Antibody Fv designs against a Halanaerobium DUF2958 family protein

The binder covered a surface of this Halanaerobium DUF2958 family protein made mostly of loops, with adjoining strands and a short stretch of helix. Aromatic and aliphatic side chains lay there among acidic and basic ones. All structures here were modeled, and every binding effect is a prediction drawn from them, not a measurement.

Target sequence: MKLLTKEIEKKLPAIEEAKNSENCIVQVKYFHPLSSWTWYVAGYTDDHFWGLVDGDFLETGLISLEELKSVKLLGLGVERDLHFEPKPMSEVRKEIQKTRR

Starting Fv: VH: EVQLVESGGGLVKPGGSLKLSCAASGFTNKYFLMSWVRQTPEKRLEWVAMIIEKVGLTYYPDSVKGRFTISRDNAKNTLYLQMSSLRSEDTAMYYCARTNFFNYLKYWGQGTLVTVSS VL: DIQMTQSPASQSASLGESVTITCLASQTVDNFLAWYQQKPGKSPQLLIYAATKLADGVPSRFSGSGSGTKFSFKISSLQAEDFVSYYCQQRFTVPFTFGGGTKLEIK

The two are predicted to dock like this:
């Protein structure tokens, strides 16, 4: 599966622009089928995404596209959630916090 | 602060059983993989079990398959290794470990010693 | 099972020198290879993942290279704390096998 399409790249602002927005829009969600980890991406610059990572901790950070492409377990890799609708990061945080309870 | 703490090691005779525990703290309860890795007295490292959190699948090498069982109690955030039919070659320091997202063992406990001797 | 042959088993070196440790896989593991450091009395610590990538907080004097069946791990400008043990591990397929280890000693 292609993680970054030209359409997605056009929708993603530069990382600094996304960081400076009070309510940046998460444009794409990445996951691995065998993991509970999820990436919610709001910015892109030079092979790096910036967004919200729901992993060992809930935090914002940089996410390397090349590293995401390299993840493999039992022949499965990272996938893009084709049903994810763009929404403000604040809404994503609320949804995640409800399920972490 | 992320911590993995093993317990339950000790001295056991050949053919005996032991149950190891690994208490995990400081995580958000989102796992990719939990594993047990042992280190023999000769300092060789051997992966001996893994569990994939989301689907509950377990895997073992042939050396312990049928004798060891990995399991997890999500309510207690604790990983277990049930060992049976123990042999002298099972003598080792047993570590629990957790992968990062990229499937590499980033977090390790301090280990618990299992000695199998007559 | 994929056999990992790590060499040398032990190596002596002086402060400031460089050393290289090798792992050979019995069949391809692509780039799914890790290198660990283990200090006496401690658990292993991840240094290199995906054959070449430094884990967070690992000094740049550590590096990894290779793919497929032949992998190298190099320490440039050895520091006193580097004289410990090192292991490779393939994570391409279960069982996730380790190399036999290399003990680095100061001389």
């Amino acid at each position: 599966m292609k993680l970054l399409t030209k359409e997605i790249e056009k929708k993603l602002p530069a990382i600094e622009e996304a960081k400076n927005s009070e309510n940046c829009i998460v444009q794409v969600k990445y996951f691995h089928p065998l993991s509970s980890w999820t990436w919610y991406v709001a910015g892109y610059t030079d092979d790096h995404f910036w967004g919200l990572v729901d992993g060992d901790f809930l935090e914002t950070g940089l996410i390397s596209l090349e590293e995401l492409k390299s993840v493999k377990l039992l022949g499965l890799g990272v996938e893009r959630d084709l049903h994810f609708e763009p929404k403000p990061m604040s809404e994503v945080r609320k949804e995640i916090q409800k399920t972490r309870r | 602060e992320v911590q993995l703490v093993e317990s339950g090691g000790g001295l056991v005779k050949p053919g005996g059983s032991l149950k190891l525990s690994c208490a995990a703290s400081g995580f958000t309860n989102k796992y990719f993989l939990m594993s047990w890795v042992r280190q023999t007295p000769e300092k060789r490292l051997e992966w001996v079990a893994m569990i994939i959190e989301k689907v509950g699948l377990t895997y073992y090498p042939d050396s312990v398959k049928g004798r060891f069982t990995i399991s997890r109690d999500n309510a207690k955030n604790t990983l277990y290794l049930q060992m049976s039919s123990l042999r002298s070659e099972d003598t080792a320091m047993y570590y629990c470990a957790r992968t990062n997202f990229f499937n590499y063992l980033k977090y390790w406990g301090q280990g618990t010693l299992v000695t199998v001797s007559s | 099972d994929i056999q990992m042959t790590q060499s040398p088993a032990s190596q002596s070196a002086s402060l400031g020198e460089s050393v290289t440790i090798t792992c050979l896989a019995s069949q391809t593991v692509d780039n799914f290879l890790a290198w660990y450091q283990q200090k006496p009395g401690k658990s292993p610590q991840l240094l290199i993942y995906a054959a070449t990538k430094l884990a967070d907080g690992v000094p740049s004097r550590f590096s990894g290279s290779g793919s497929g069946t032949k992998f190298s791990f190099k320490i440039s400008s050895l520091q006193a704390e580097d004289f410990v043990s090192y292991y490779c591990q393939q994570r391409f397929t279960v069982p996730f096998t380790f190399g036999g280890g290399t003990k680095l000693e100061i001389k």

Numbering runs sequentially along each chain and follows no antibody scheme. Each design was built on and compared with the best so far, called the reference.

1. Heavy-chain R98Y replaced a CDR-H3 arginine that formed a salt bridge with target D56. If tested, it should come out level with the reference. The tyrosine found no steady partner, but heavy-chain K30 and N100 gained contacts with target W37, perhaps offsetting the lost bridge. The arginine stayed.

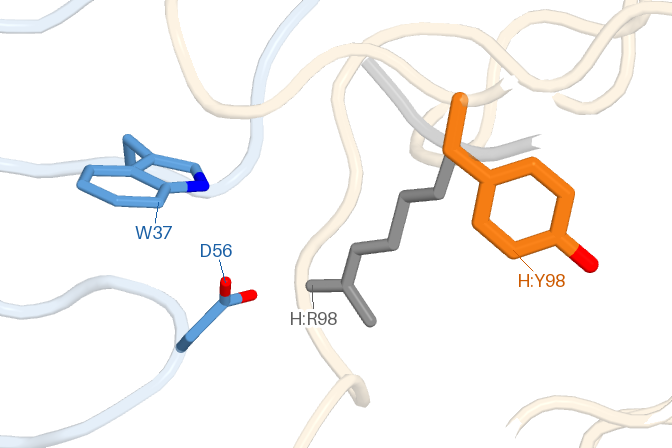
Heavy-chain R98Y with target W37 and D56; close-ups show the old side chain in gray, the new in orange and target residues in blue. Throughout, dashed lines are the polar contacts of just the one model drawn; only those that persist from model to model count as bonds in the text.

2. Heavy-chain G26V/K30N/L33F altered CDR-H1, where G26 grazed target F57, K30 engaged target S36 and D54, and L33 lay against target L73. This variant was predicted to engage the target less strongly than the reference did. Its placement was too uncertain to interpret or to blame any one replacement, and it was dropped.

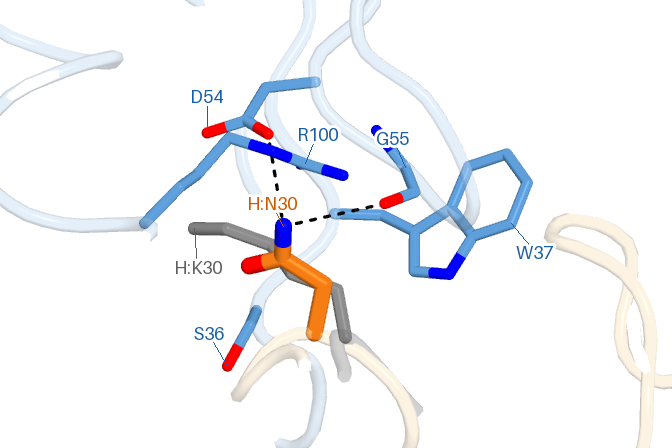
Heavy-chain K30N with target S36, W37, D54, G55 and R100.

3. Heavy-chain T28E changed a CDR-H1 threonine that hydrogen-bonded to the backbone of target D56. The result was a stronger predicted hit and became the reference. Glutamate kept the backbone-to-backbone bond, rested on target F57, bonded to the target L58 backbone and formed a salt bridge with target R100. Its length and charge probably brought these partners within reach.

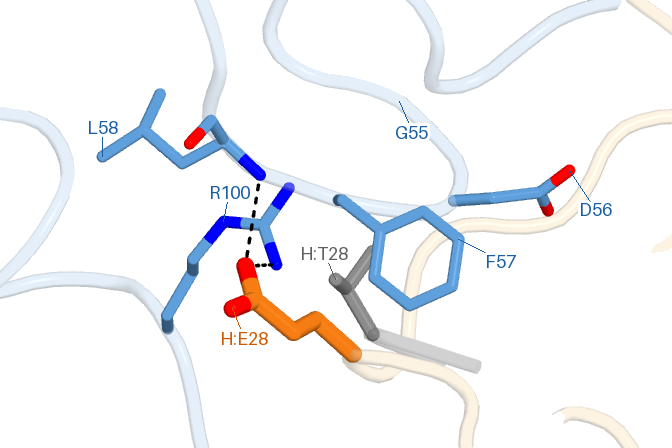
Heavy-chain T28E with target D56, F57, L58 and R100.

4. Heavy-chain F101M/F102Q came with light-chain Y49F. In CDR-H3, F101 touched target W37, W39, L68, V71 and V78, and F102 touched target I63, E67 and V71; framework Y49 hydrogen-bonded to target E67. The variant behaved as an improved binder in the models, and all three replacements were carried forward. M101 lay against target W37, W39 and E67, Q102 only brushed the surface, and F49 had no steady partner. These sparser contacts do not explain the gain, and no single replacement can be credited.

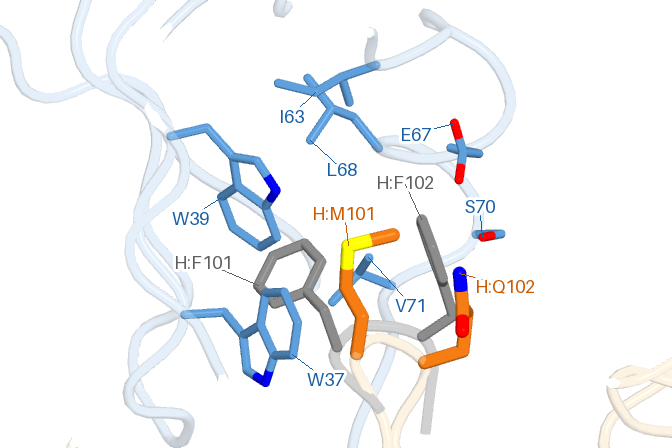
Heavy-chain F101M/F102Q with target W37, W39, I63, E67 and V71.

5. In heavy-chain V55I/N100P/M101Y, the outgoing CDR-H2 valine touched target L34, the asparagine grazed target W37, and the methionine met target W37, W39 and E67. The prediction was a large loss of affinity. P100 touched target W37 and Y101 hydrogen-bonded to target E67, but I55 loosened from target L34. The binder also shifted, losing bonds to the target backbone at H32, S36 and L58, which may have outweighed the new contacts.

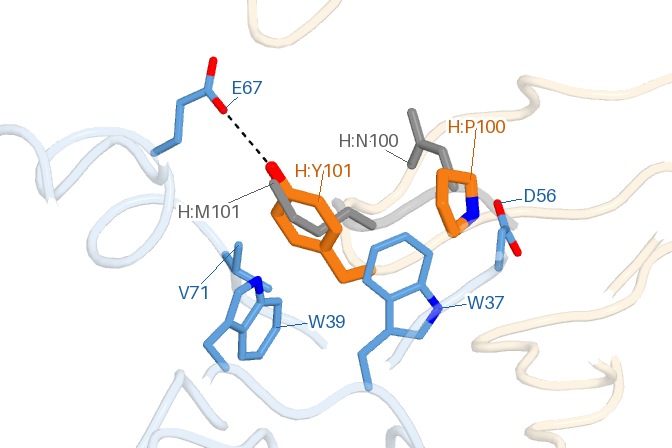
Heavy-chain N100P/M101Y with target W37, W39, E67 and V71.

6. Heavy-chain M101A alone shortened the side chain lying against target W37, W39 and E67. With this replacement, the binder was expected to bind far worse. Alanine still touched both tryptophans, but the binder moved and lost the same backbone bonds as in design 5. In this reference, methionine seemed to help hold the orientation.

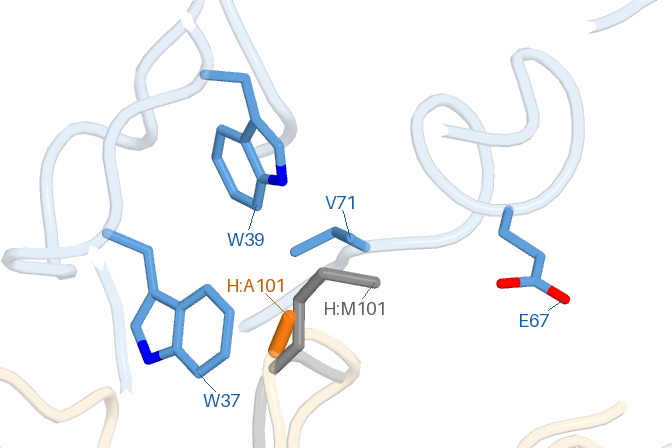
Heavy-chain M101A with target W37, W39, E67 and V71.

7. Light-chain K53F replaced a CDR-L2 lysine that had no steady target contact in this reference. In a test, it should finish about even with the reference. The ring lay against target E66 and E67, acidic partners that presumably offered it little, and it was not kept.

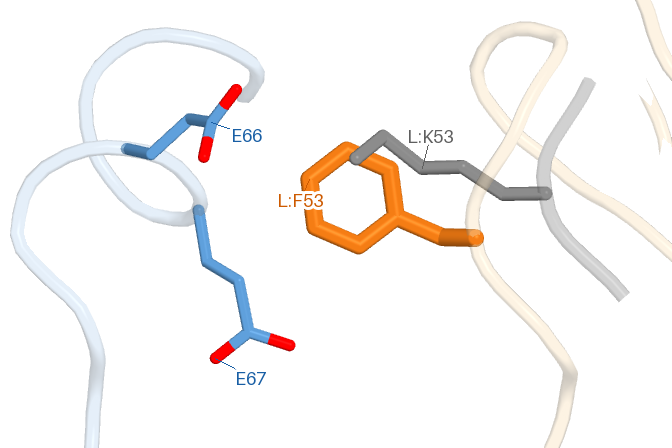
Light-chain K53F with target E66 and E67.

8. Heavy-chain N100R put a long, positive side chain where asparagine grazed target W37. The modeled variant engaged the target much less strongly than the reference did. Arginine contacted target W37 and formed salt bridges with target D56 and E59, but the binder shifted and heavy-chain E28 lost target F57 and L58. Accommodating the arginine apparently cost more than its bridges returned.

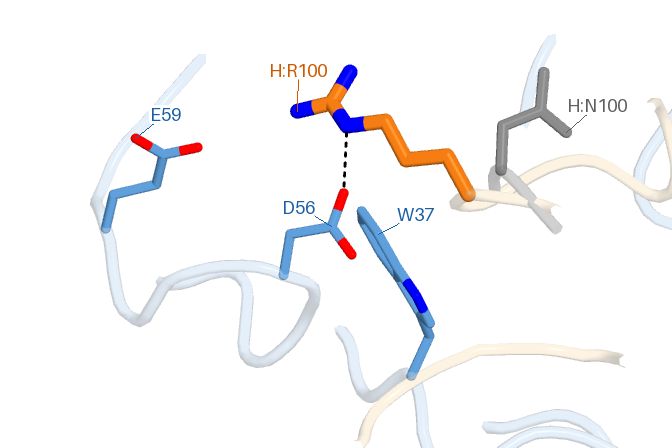
Heavy-chain N100R with target W37, D56 and E59.

9. Heavy-chain L33I exchanged the CDR-H1 leucine on target L73 for its isomer. This was a stronger predicted hit and became the reference. Isoleucine lay against target S35 instead, while heavy-chain E28 gained a backbone hydrogen bond with target R100 and heavy-chain Y107 settled against target D56. Branching nearer the backbone may have seated the loop better.

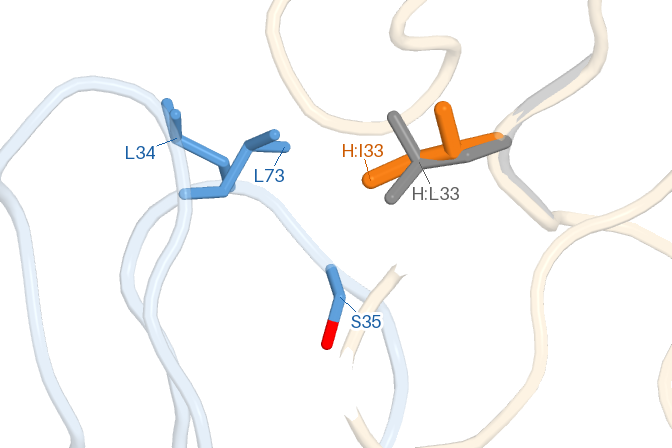
Heavy-chain L33I with target L34, S35 and L73.

10. Heavy-chain N100R was combined with light-chain T52K/F96Y. N100 grazed target W37, T52 in CDR-L2 had no steady partner, and F96 in CDR-L3 rested on target L74. The variant behaved as a severely compromised binder in the models. The arginine again bridged to target D56 and E59 as the binder shifted, K52 stayed free, and Y96 only skimmed target L73. The resemblance to design 8 suggested the arginine contributed, though it was not isolated here.

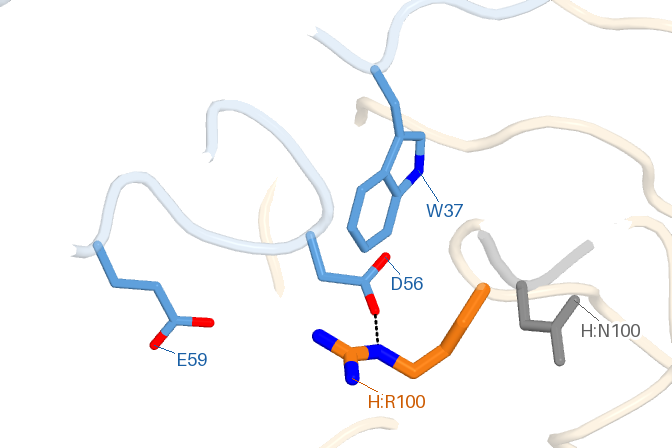
Heavy-chain N100R with target W37, D56 and E59.

11. Heavy-chain K30P replaced a CDR-H1 lysine that by now only brushed target R101. Essentially no change in affinity was predicted. Proline and neighboring heavy-chain N29 both met target R100, suggesting a tolerant position, but the lysine was retained.

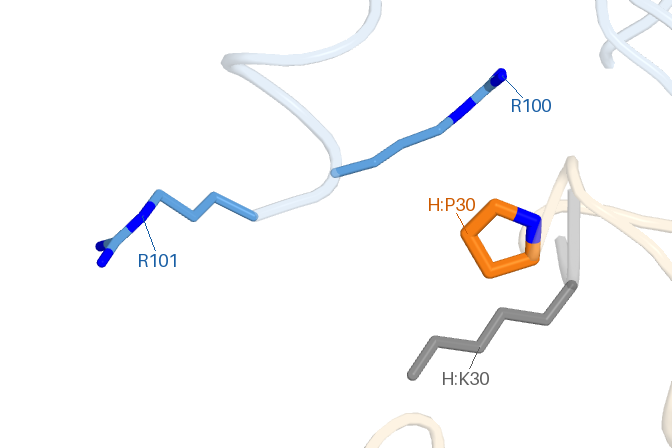
Heavy-chain K30P with target R100 and R101.

12. Light-chain F96L removed the ring resting on target L74. So altered, the binder was expected to bind worse. Leucine made no steady contact, probably lacking the reach for this hydrophobic partner. A salt bridge that this reference had between light-chain K53 and target E66 also disappeared.

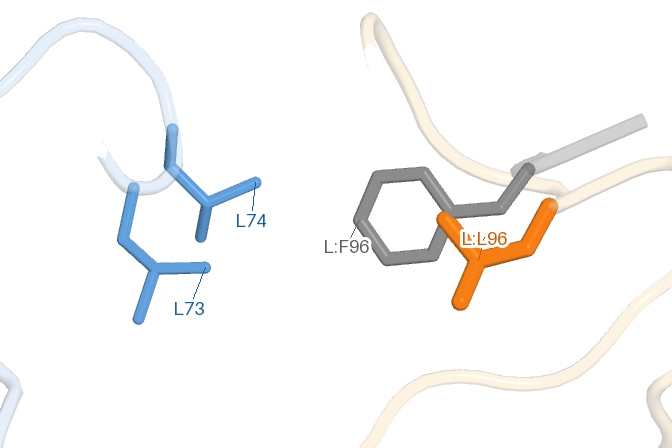
Light-chain F96L with target L73 and L74.

13. Heavy-chain F27K replaced the CDR-H1 ring lying against target D56. If tested, it should fall far behind the reference. Lysine touched target F57 instead of pairing with the aspartate, the binder shifted, and heavy-chain E28 lost its backbone bond to target D56. The ring probably supported the loop shape behind that bond.

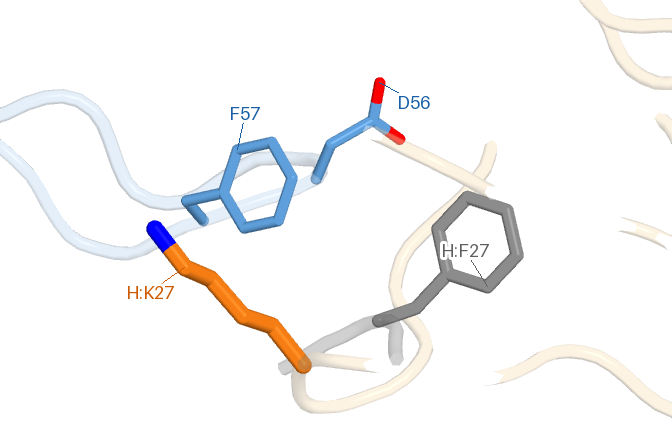
Heavy-chain F27K with target D56 and F57.

14. Heavy-chain M101A was joined by light-chain F49Y/T52K. The methionine now touched target W37, W39 and V71, while neither light-chain residue had a steady partner. The variant was predicted to engage the target about as strongly as the reference did, and was not adopted. A101 kept only target W37, Y49 grazed target E67, and K52 stayed free. Given design 6, the cost of alanine seemed to depend on context; heavy-chain I33 or the light-chain replacements may have cushioned it.

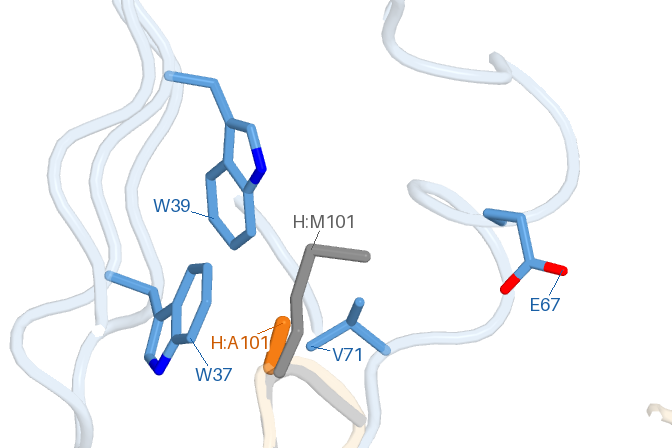
Heavy-chain M101A with target W37, W39, E67 and V71.

15. Heavy-chain Y107R replaced a CDR-H3 tyrosine that both lay against target D56 and hydrogen-bonded to it. It was a weaker predicted hit than the reference. Arginine found no steady partner, and heavy-chain V2 lost target F57. A well-placed ring and hydroxyl apparently served the aspartate better than a flexible opposite charge.

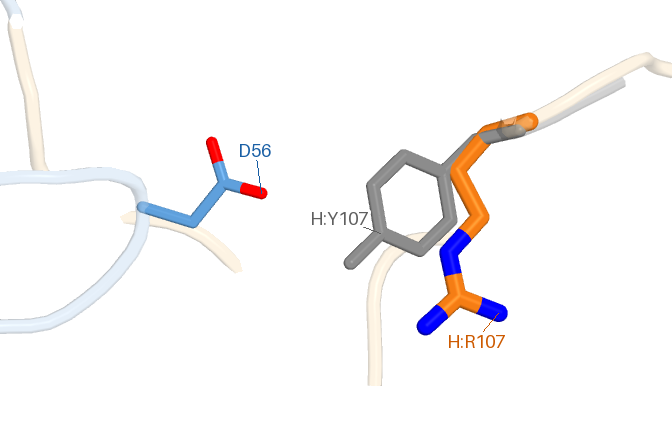
Heavy-chain Y107R with target D56.

16. Light-chain V94K changed a CDR-L3 valine that grazed target L74. The variant behaved as a compromised binder in the models. Lysine grazed the same leucine, and the bridge from light-chain K53 to target E66 vanished, as it had without penalty in design 14. The contacts explain little, though charge may sit poorly beside leucine.

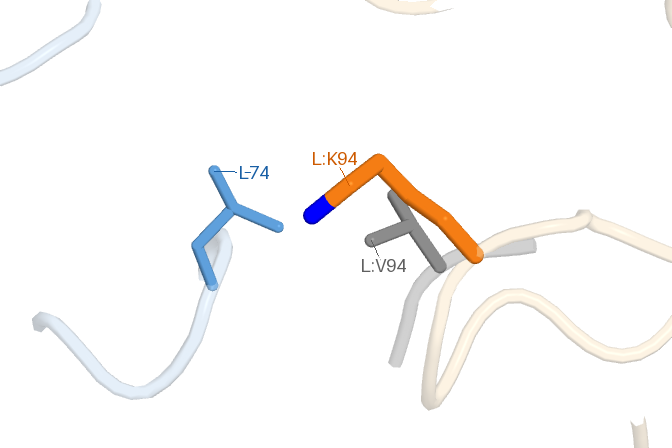
Light-chain V94K with target L74.

17. Heavy-chain K30P/N100R came with light-chain T52K. K30 brushed target R101, N100 grazed target W37, and T52 had no steady partner. The predicted outcome was a loss of affinity. Proline met target R100 and the new arginine bridged to target D56, but heavy-chain N103 lost its bond to the target K72 backbone. The arginine was the likeliest cause, since the other replacements had each appeared in neutral designs.

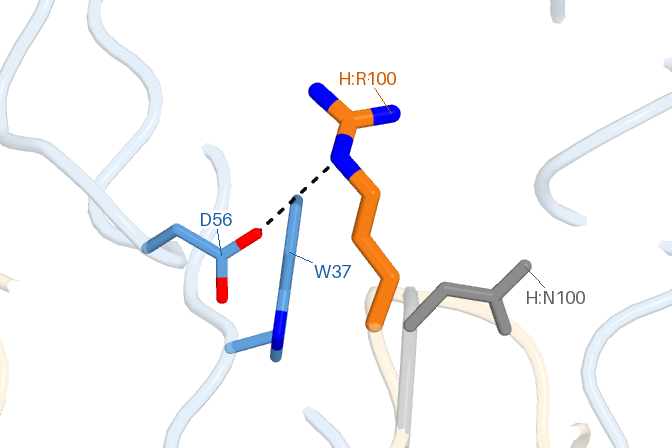
Heavy-chain N100R with target W37 and D56.

18. Heavy-chain I33F enlarged the residue lying against target S35. With it, the binder was expected to bind far worse. The ring reached target L34 and L73, but heavy-chain E28 lost its hydrogen bonds with target L58 and R100. The extra bulk probably disturbed CDR-H1, consistent with design 2, which also had phenylalanine here.

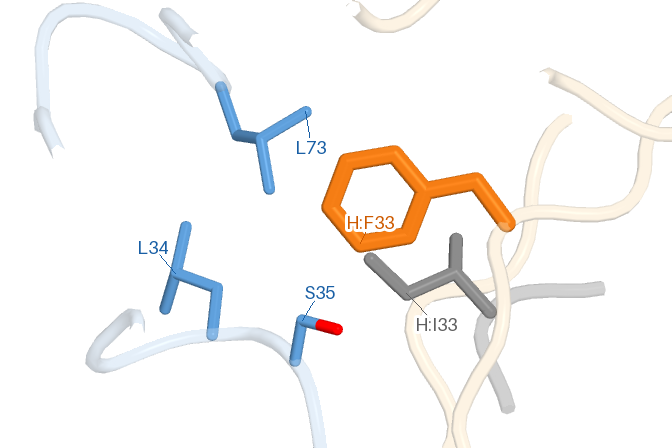
Heavy-chain I33F with target L34, S35 and L73.

The best overall was design 9, carrying heavy-chain T28E/L33I/F101M/F102Q and light-chain Y49F. It had a confidently modeled interface and was predicted to bind far better than the start.

Final Fv: VH: EVQLVESGGGLVKPGGSLKLSCAASGFENKYFIMSWVRQTPEKRLEWVAMIIEKVGLTYYPDSVKGRFTISRDNAKNTLYLQMSSLRSEDTAMYYCARTNMQNYLKYWGQGTLVTVSS VL: DIQMTQSPASQSASLGESVTITCLASQTVDNFLAWYQQKPGKSPQLLIFAATKLADGVPSRFSGSGSGTKFSFKISSLQAEDFVSYYCQQRFTVPFTFGGGTKLEIK

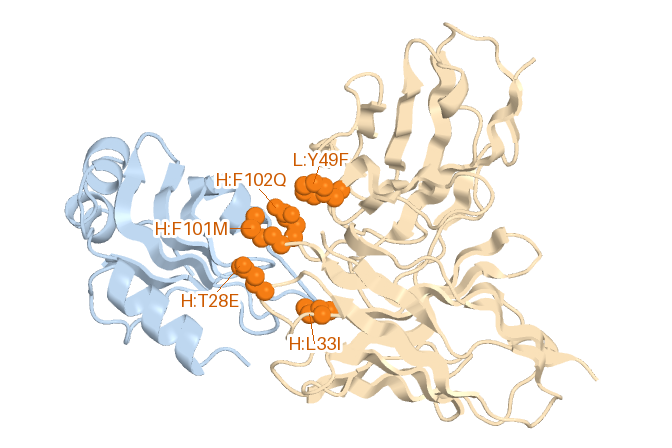
The final complex, with the target pale blue, the binder pale orange and side chains that differ from the start as orange spheres.

The predictions favored a binder anchored on target D56, F57 and L58, with glutamate at heavy-chain 28 also reaching target R100, supported by phenylalanine at heavy-chain 27 and tyrosine at heavy-chain 107. They favored compact, branched isoleucine at heavy-chain 33 against target S35, and phenylalanine at light-chain 96 against target L74. Methionine at heavy-chain 101 suited target W37 and W39, although its importance varied with context. Heavy-chain 30 and 98 and light-chain 53 tolerated the single replacements tried.

The models disfavored a ring at heavy-chain 33 and the positive residues tried at heavy-chain 27, 100 and 107 and light-chain 94. New contacts, even salt bridges, generally did not pay when the existing hydrogen bonds to the target backbone were lost.